Designing a minibinder against a DUF695 domain-containing protein

The edge of a β-sheet offers backbone hydrogen bonds, but water can satisfy these too, so a binder generally has to bury nonpolar surface as well. This site, on a DUF695 domain-containing protein from Nocardioidaceae, combines an acidic strand edge with nearby hydrophobic patches. The problem is to fit both without stranding polar groups. All structures and binding effects here are computed, not measured.

Target sequence: MTSLPPVHTQSDLLAVWRQLMEPLGFGGSSVWMLRIQPDRAVVPQVVEIAEVEGPPEPDLTESFAEVLRLLDQDDPGHAYAFLRSRPGTGTADHTDRAWAAFLYDAGRVAGVGVEVVHLATDADVVPLPLDEIGLGRTA

Starting binder: LARLLSRTPKKPRPKKKGEITITIRVQNPDNPDEVIEYVYDPNFNLYRVSRRSDPKLVRILRLLAQ

Co-folded model of the target and the binder:
């Protein structure tokens, strides 16, 4: 049994999420949040946003961005790592991509760093990078 | 985080029919086998606070503490 390693790379974060989410098997849909300190250590707290079966409501972005902004004021320089978990073995669907897009957008509006969003299904844990969810060009 | 969650309105309002809610679960700092569940409207106004057992979340929190 070892402490979680610091998160320097996307593969580090994927390994953390796999360790936390296994054994796979989900009865409902959630979004999970971890915070990463400026020294890249994982904050030993997790937040579950539970019962998120459908895509996010269009106007939730501003409210969630305000929450992220307040968290950043308390602990500046933290990065935010999100994972959506849901039942089923299929690859990312429209709802999965909508949640990932929302989380990236909320981070952008709040001015905080959002790590690559991940998806945990009953079959696997996989990344949902911003450029794969169809938000167009990024500069 | 606990400070942010505790700064919500102190007078929870009744849930309206068909209203979308946001459920946030975090560890109870006074009892590590228990989670606190906060239920909010989409503007993060507090609807309900409750305590519950959540084996998956407790397992994750134990892994984070190692």
């Amino acid at each position: 049994m070892t402490s979680l390693p610091p998160v320097h790379t996307q593969s580090d974060l994927l390994a953390v999420w796999r360790q936390l989410m296994e054994p796979l098997g989900f009865g409902g849909s959630s979004v999970w949040m971890l915070r990463i300190q400026p020294d890249r250590a994982v904050v030993p707290q997790v937040v579950e946003i539970a019962e998120v079966e459908g895509p996010p409501e269009p106007d939730l972005t501003e409210s969630f961005a305000e929450v992220l902004r307040l968290l950043d004021q308390d602990d500046p320089g933290h990065a935010y790592a999100f994972l959506r978990s849901r039942p089923g073995t299929g690859t990312a669907d429209h709802t999965d991509r909508a949640w990932a897009a929302f989380l990236y957008d909320a981070g952008r509006v709040a001015g905080v760093g959002v790590e690559v969003v991940h998806l945990a299904t009953d079959a696997d844990v996989v990344p949902l990078p911003l450029d794969e969810i169809g938000l167009g060009r990024t500069a | 985080l606990a400070r942010l969650l505790s700064r919500t309105p102190k007078k929870p309002r009744p849930k309206k029919k068909g209203e979308i809610t946001i459920t946030i679960r975090v560890q109870n700092p006074d009892n590590p086998d228990e989670v606190i569940e906060y239920v909010y409207d989409p503007n993060f106004n507090l609807y309900r606070v409750s305590r519950r057992s959540d084996p998956k979340l407790v397992r994750i929190l134990r892994l984070l503490a190692q």

The 66-residue binder pairs its first strand with target E48 and A50. Its first helix and the loop carrying F44 meet the target helix around V67, while its second helix covers target L20, W32 and V46. Each mutant is compared with the reference, the best design so far, and every change is in the binder.

1. Given R3N+R25F+L64Y, predicted binding stays about level. Binder N3 lacks arginine's salt bridge to target D74, and F25 gives up those to target E48 and E51. The binder shifts, moving the backbone bond of position 25 from target E48 to V46, while Y64 lies against target L4, V16, V42 and P44. The new arrangement may offset the losses, but the starting design remains the reference.

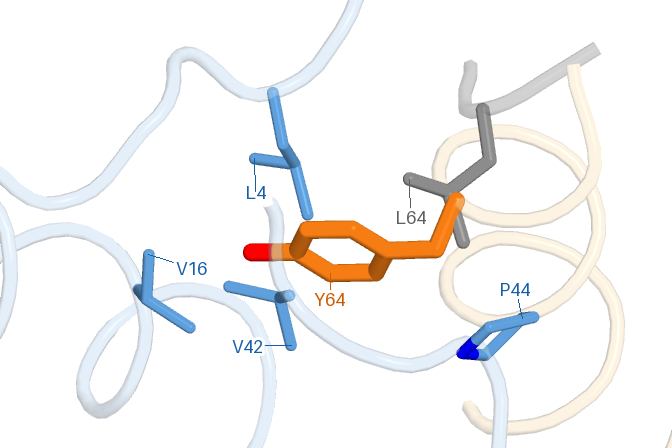
L64Y near target L4, V16, V42 and P44, with the old binder overlaid on the new pose (old side chain gray, new orange, target residues blue). Only one of the repeated predictions is pictured each time, with dashes for its possible hydrogen bonds; the description keeps to bonds found in a majority of the models.

2. I22E+R59E+L63M reduces predicted binding. No reliable pose emerges, so only the old contacts can guide us. Binder I22 brushes target I49 and L60, R59 hydrogen-bonds to the backbone of target E22, and L63 rests on target L20. Two added carboxylates may suit this acidic, partly greasy surface poorly, though no change is tested alone.

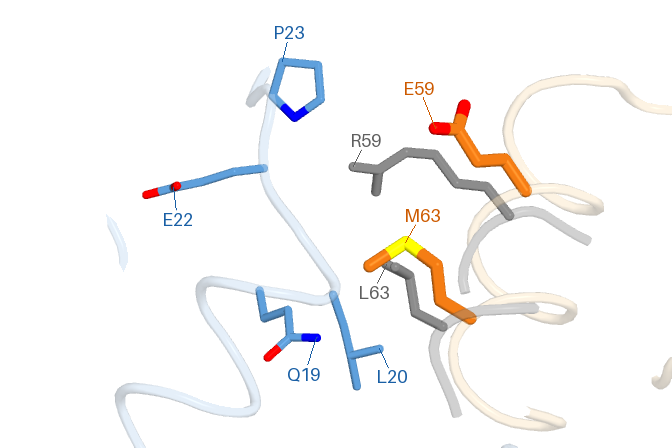
L63M and R59E beside target Q19, L20, E22 and P23.

3. If the binder undergoes V26I+P42L+N43G, its complex is expected to form less readily. In the reference, binder V26 sits against target V47, the backbone of P42 bonds to target S63, and N43 grazes that serine. The mutant cannot be placed with confidence, and the effects of the larger strand residue and the altered loop cannot be separated.

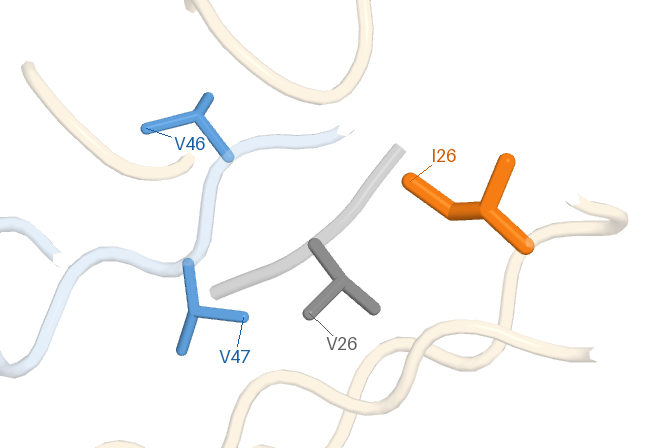
V26I near target V46 and V47, with the mutant overlaid on the earlier pose.

4. The prediction places L61I above the reference. Binder L61 packs against target V46, whereas isoleucine hardly reaches it, and binder R59 gains a hydrogen bond to the backbone of target L20. The second helix may settle differently, but the contacts explain little. L61I is carried forward.

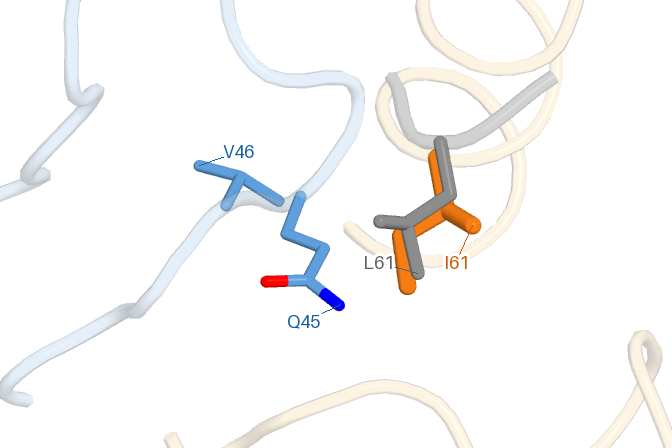
L61I beside target Q45 and V46.

5. With L1W+R7Q+F44Y, predicted binding drops, leaving the pose uncertain. In the reference, binder L1 lies on target V47 and L71, R7 is marginally in touch with target D74, and F44 covers target S63, F64 and V67. A bulky indole or an added hydroxyl could disturb these largely nonpolar contacts, but neither is isolated.

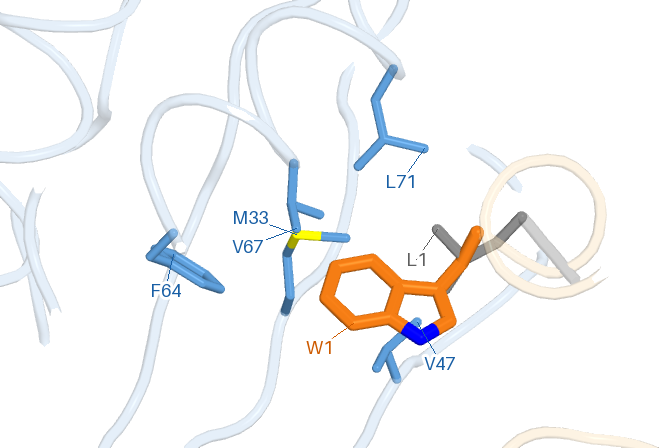
L1W among target M33, V47, F64, V67 and L71.

6. R3M+F44L+K56Q weakens modelled binding and gives no dependable pose. Methionine cannot make binder R3's salt bridge to target D74, and leucine lacks the flat face that F44 presents to the target helix. Glutamine is shorter than K56, which reaches the backbone of target M21 and P23. Any of these could contribute.

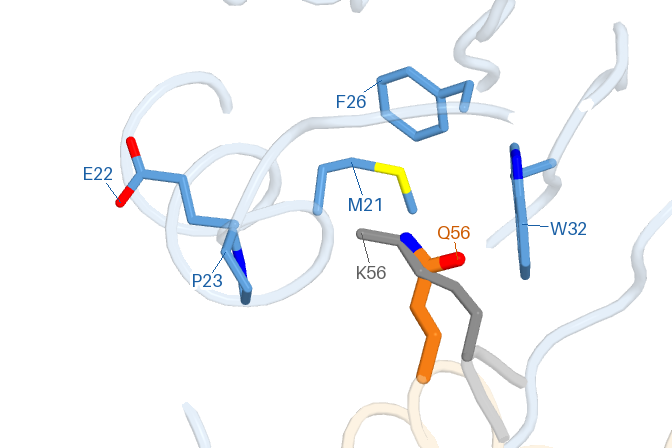
K56Q near target M21, E22, P23, F26 and W32.

7. With L64Y alone, the complex is predicted to form far less readily. Binder L64 nestles among target L4, L20, L34, P44, Q45 and V46, and with tyrosine no convincing pose is found. The pocket probably cannot take the larger, polar-tipped ring in this arrangement. Mutant 1 tolerates the same change, but with two others and a shifted pose.

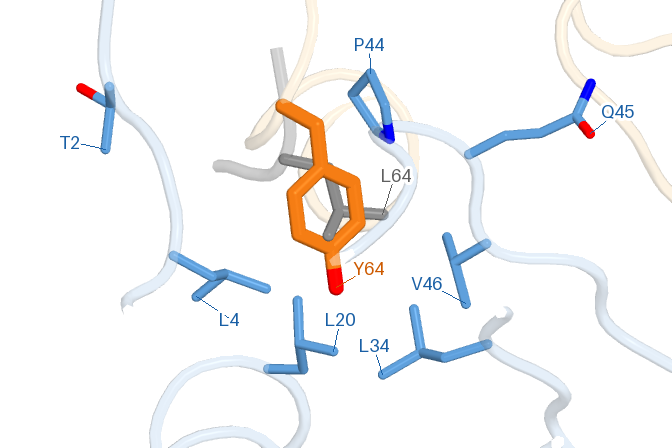
L64Y with target T2, L4, L20, L34, P44, Q45 and V46.

8. K16P+I20A+R25Y falls below the reference in the prediction, with its placement unresolved. Binder K16 has no lasting target contact, I20 leans on target E57, and R25 forms salt bridges with target E48 and E51. Losing that charge may hurt, yet mutant 1 loses it and stays level, so the shorter A20 or the stiffer P16 could also matter.

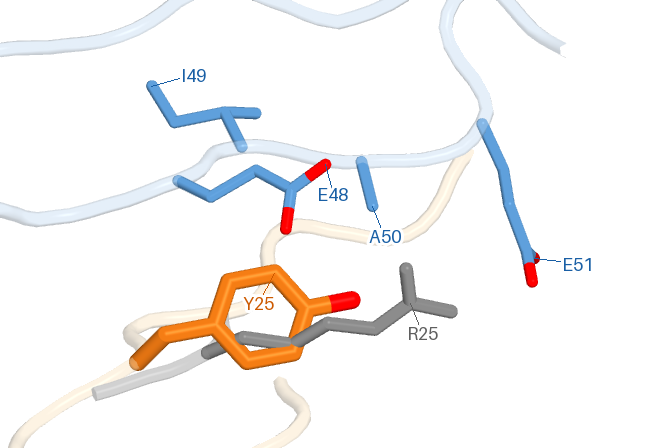
R25Y near target E48, I49, A50 and E51, with the mutant overlaid on the earlier pose.

9. Given V26A, predicted binding declines and no trustworthy pose remains. Binder V26 packs against target V47 beside the paired strands. Alanine offers less surface and favors β-structure less, either of which could loosen the pairing. Isoleucine here, in mutant 3, also accompanies a decline, though alongside other changes.

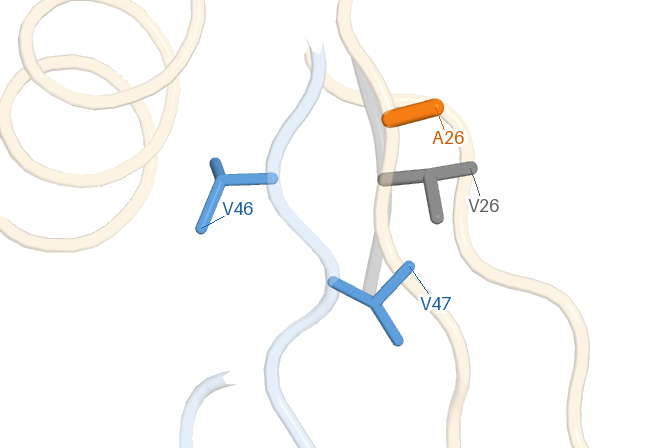
V26A near target V46 and V47, with the mutant overlaid on the earlier pose.

10. P42L boosts predicted binding by a large margin. Proline's backbone bond to target S63 gives way to light leucine contacts with target L60, S63 and V67. Elsewhere, binder L1 gains contacts with target Q45 and D75, and K15 pairs with target E51, while binder I20, I22 and T23 each lose a contact. Removing proline's constraint may let the loop settle better, since the local packing hardly explains the gain. P42L joins the reference, and mutant 3's decline now seems more likely to stem from its other changes.

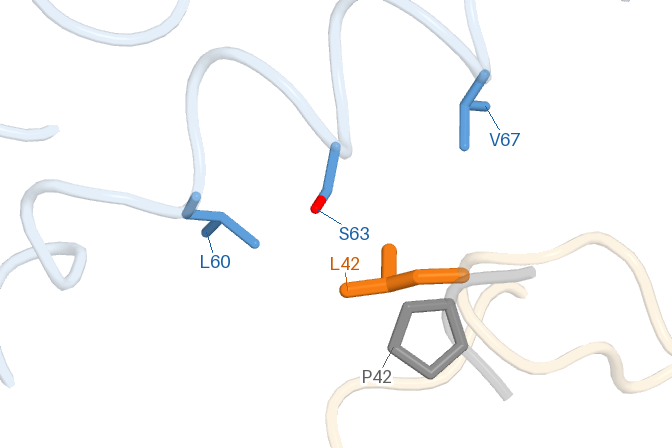
P42L near target L60, S63 and V67, with the old binder overlaid on the new pose.

11. If the binder undergoes I60R+I61Q+A65E, its complex is expected to form more readily. Binder I60 makes only nonpolar contacts, with target L20 and V46. R60 lies along target L20, M21 and W32 and hydrogen-bonds to the backbone of the first two. Binder Q61 bonds to the backbone of target P44 and V46, while E65, like alanine, just skims P44. The pose shifts, and binder R3 and K15 lose their salt bridges. Long side chains with polar tips plausibly suit a patch lined with exposed backbone, but the credit is shared. All three changes are kept.

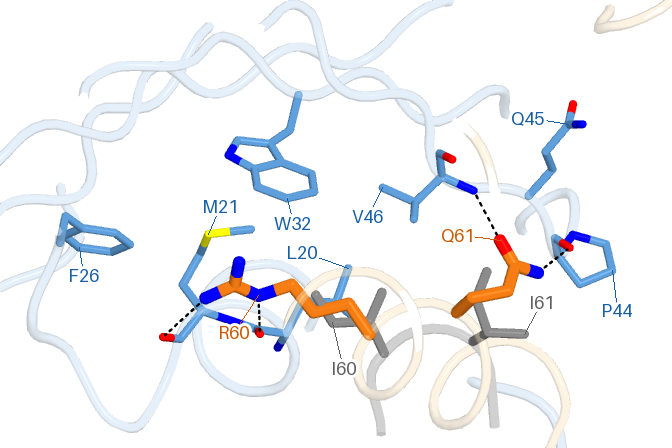
I60R and I61Q among target L20, M21, F26, W32, P44, Q45 and V46.

12. The calculation ranks N43I+F44W+L64F below the reference. Binder I43 loses a faint contact with target S63. Binder W44 adds hydrogen bonds to that serine but leaves target L60. At binder position 64, phenylalanine reaches target S3, L4 and V42, abandoning L20, Q45 and V46. Binder L4 also comes off target L70 and L71. The new hydrogen bonds apparently do not repay the displaced packing.

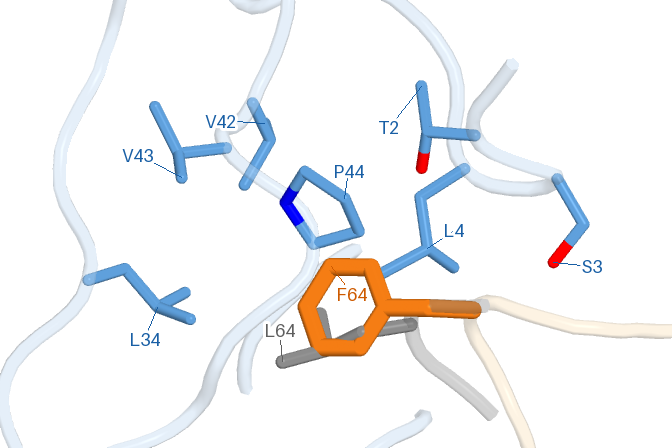
L64F with target T2, S3, L4, L34, V42, V43 and P44.

13. With N45R, predicted binding holds roughly steady. Neither side chain makes a persistent target contact, so the added charge has no direct partner. Binder R3 regains its salt bridge to target D74 and some packing rearranges, with no clear net benefit. The reference keeps N45.

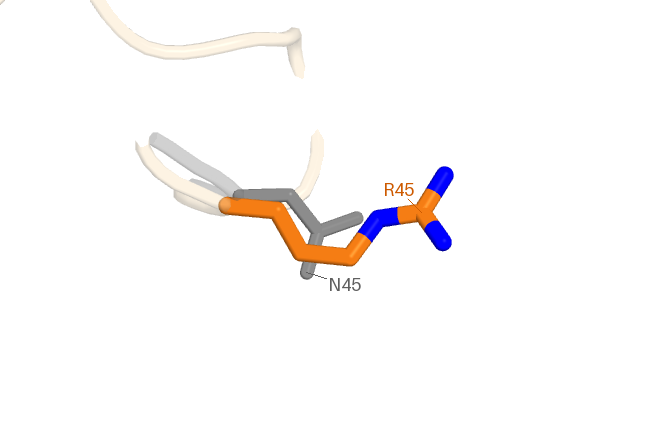
N45R, with no target residue close enough to be drawn.

14. L1M does not appreciably alter predicted binding. Binder L1 packs against target Q45, V47 and L71, whereas methionine only grazes target R35, Q45 and L71. Close packing at this chain end seems dispensable. Leucine stays.

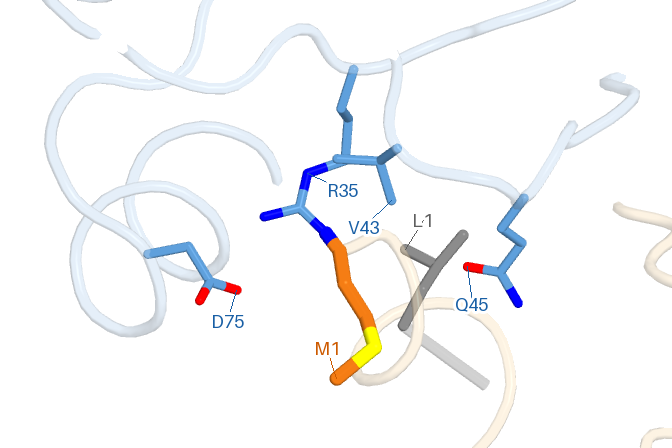
L1M near target R35, V43, Q45 and D75, with the old binder overlaid on the new pose.

15. With L42I, the complex is expected to form about as readily. In the current pose, binder L42 rests on target E57 and bonds through its backbone to target S63. Isoleucine keeps the bond and loses the packing, which suggests that backbone behavior matters more here than exact side-chain shape. The reference is unchanged.

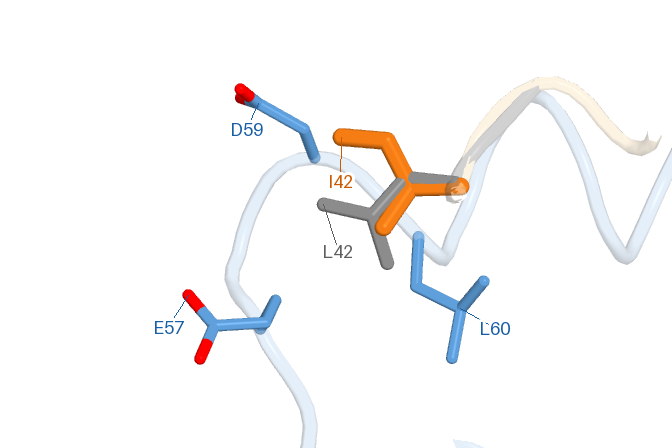
L42I beside target E57, D59 and L60.

16. The prediction puts L63I about level with the reference. Both binder side chains cover target L20, and isoleucine also reaches target Q19. Either aliphatic shape appears adequate, and the change is not adopted.

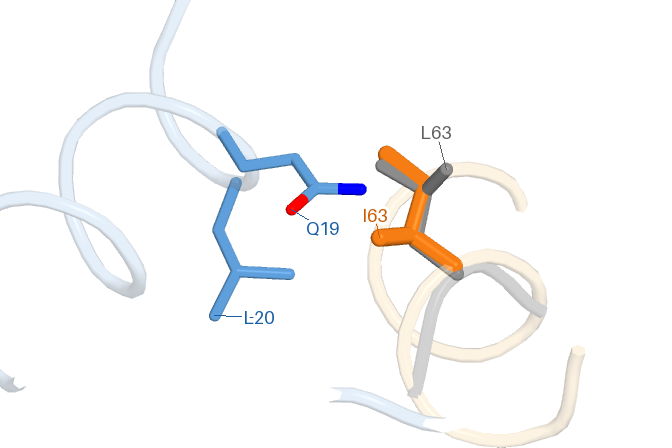
L63I beside target Q19 and L20.

The best design is mutant 11, which differs from the start by P42L+I60R+L61Q+A65E. Its predicted binding is far better than the starting design's, and its interface is modelled with confidence.

Final binder: LARLLSRTPKKPRPKKKGEITITIRVQNPDNPDEVIEYVYDLNFNLYRVSRRSDPKLVRRQRLLEQ

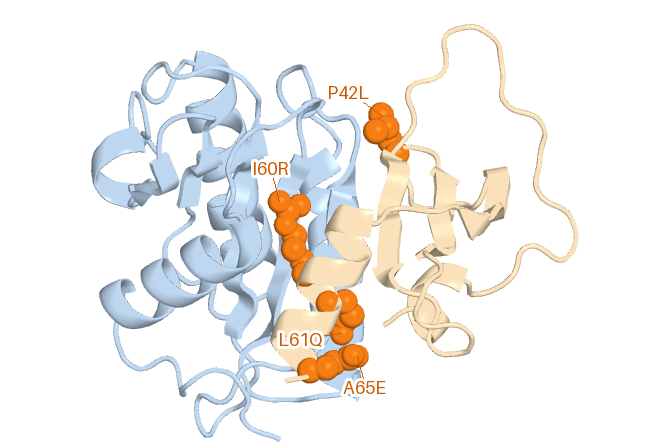
The final complex, with the target pale blue, the binder pale orange and side chains that differ from the start as orange spheres.

For this target, the predictions favor a paired strand with nonpolar packing alongside it. Binder T23 and R25 bond to the backbone of target A50 and E48, R25 meets the acidic E48 and E51, and valine at binder position 26 covers target V47. Against the target helix, they favor leucine or isoleucine over proline at binder position 42. They also support keeping binder F44, although its replacements appear only in combinations.

On the binder's second helix, the predictions favor leucine at 64 in the pocket formed by target L20, L34, P44 and V46, with leucine or isoleucine at 63. Arginine at 60 and glutamine at 61, introduced together with E65, supply hydrogen bonds to exposed target backbone. Binder positions 1 and 45 tolerate methionine and arginine, respectively. The clearest things to avoid are alanine at binder position 26 and, in this pose, tyrosine and probably other aromatic rings at 64.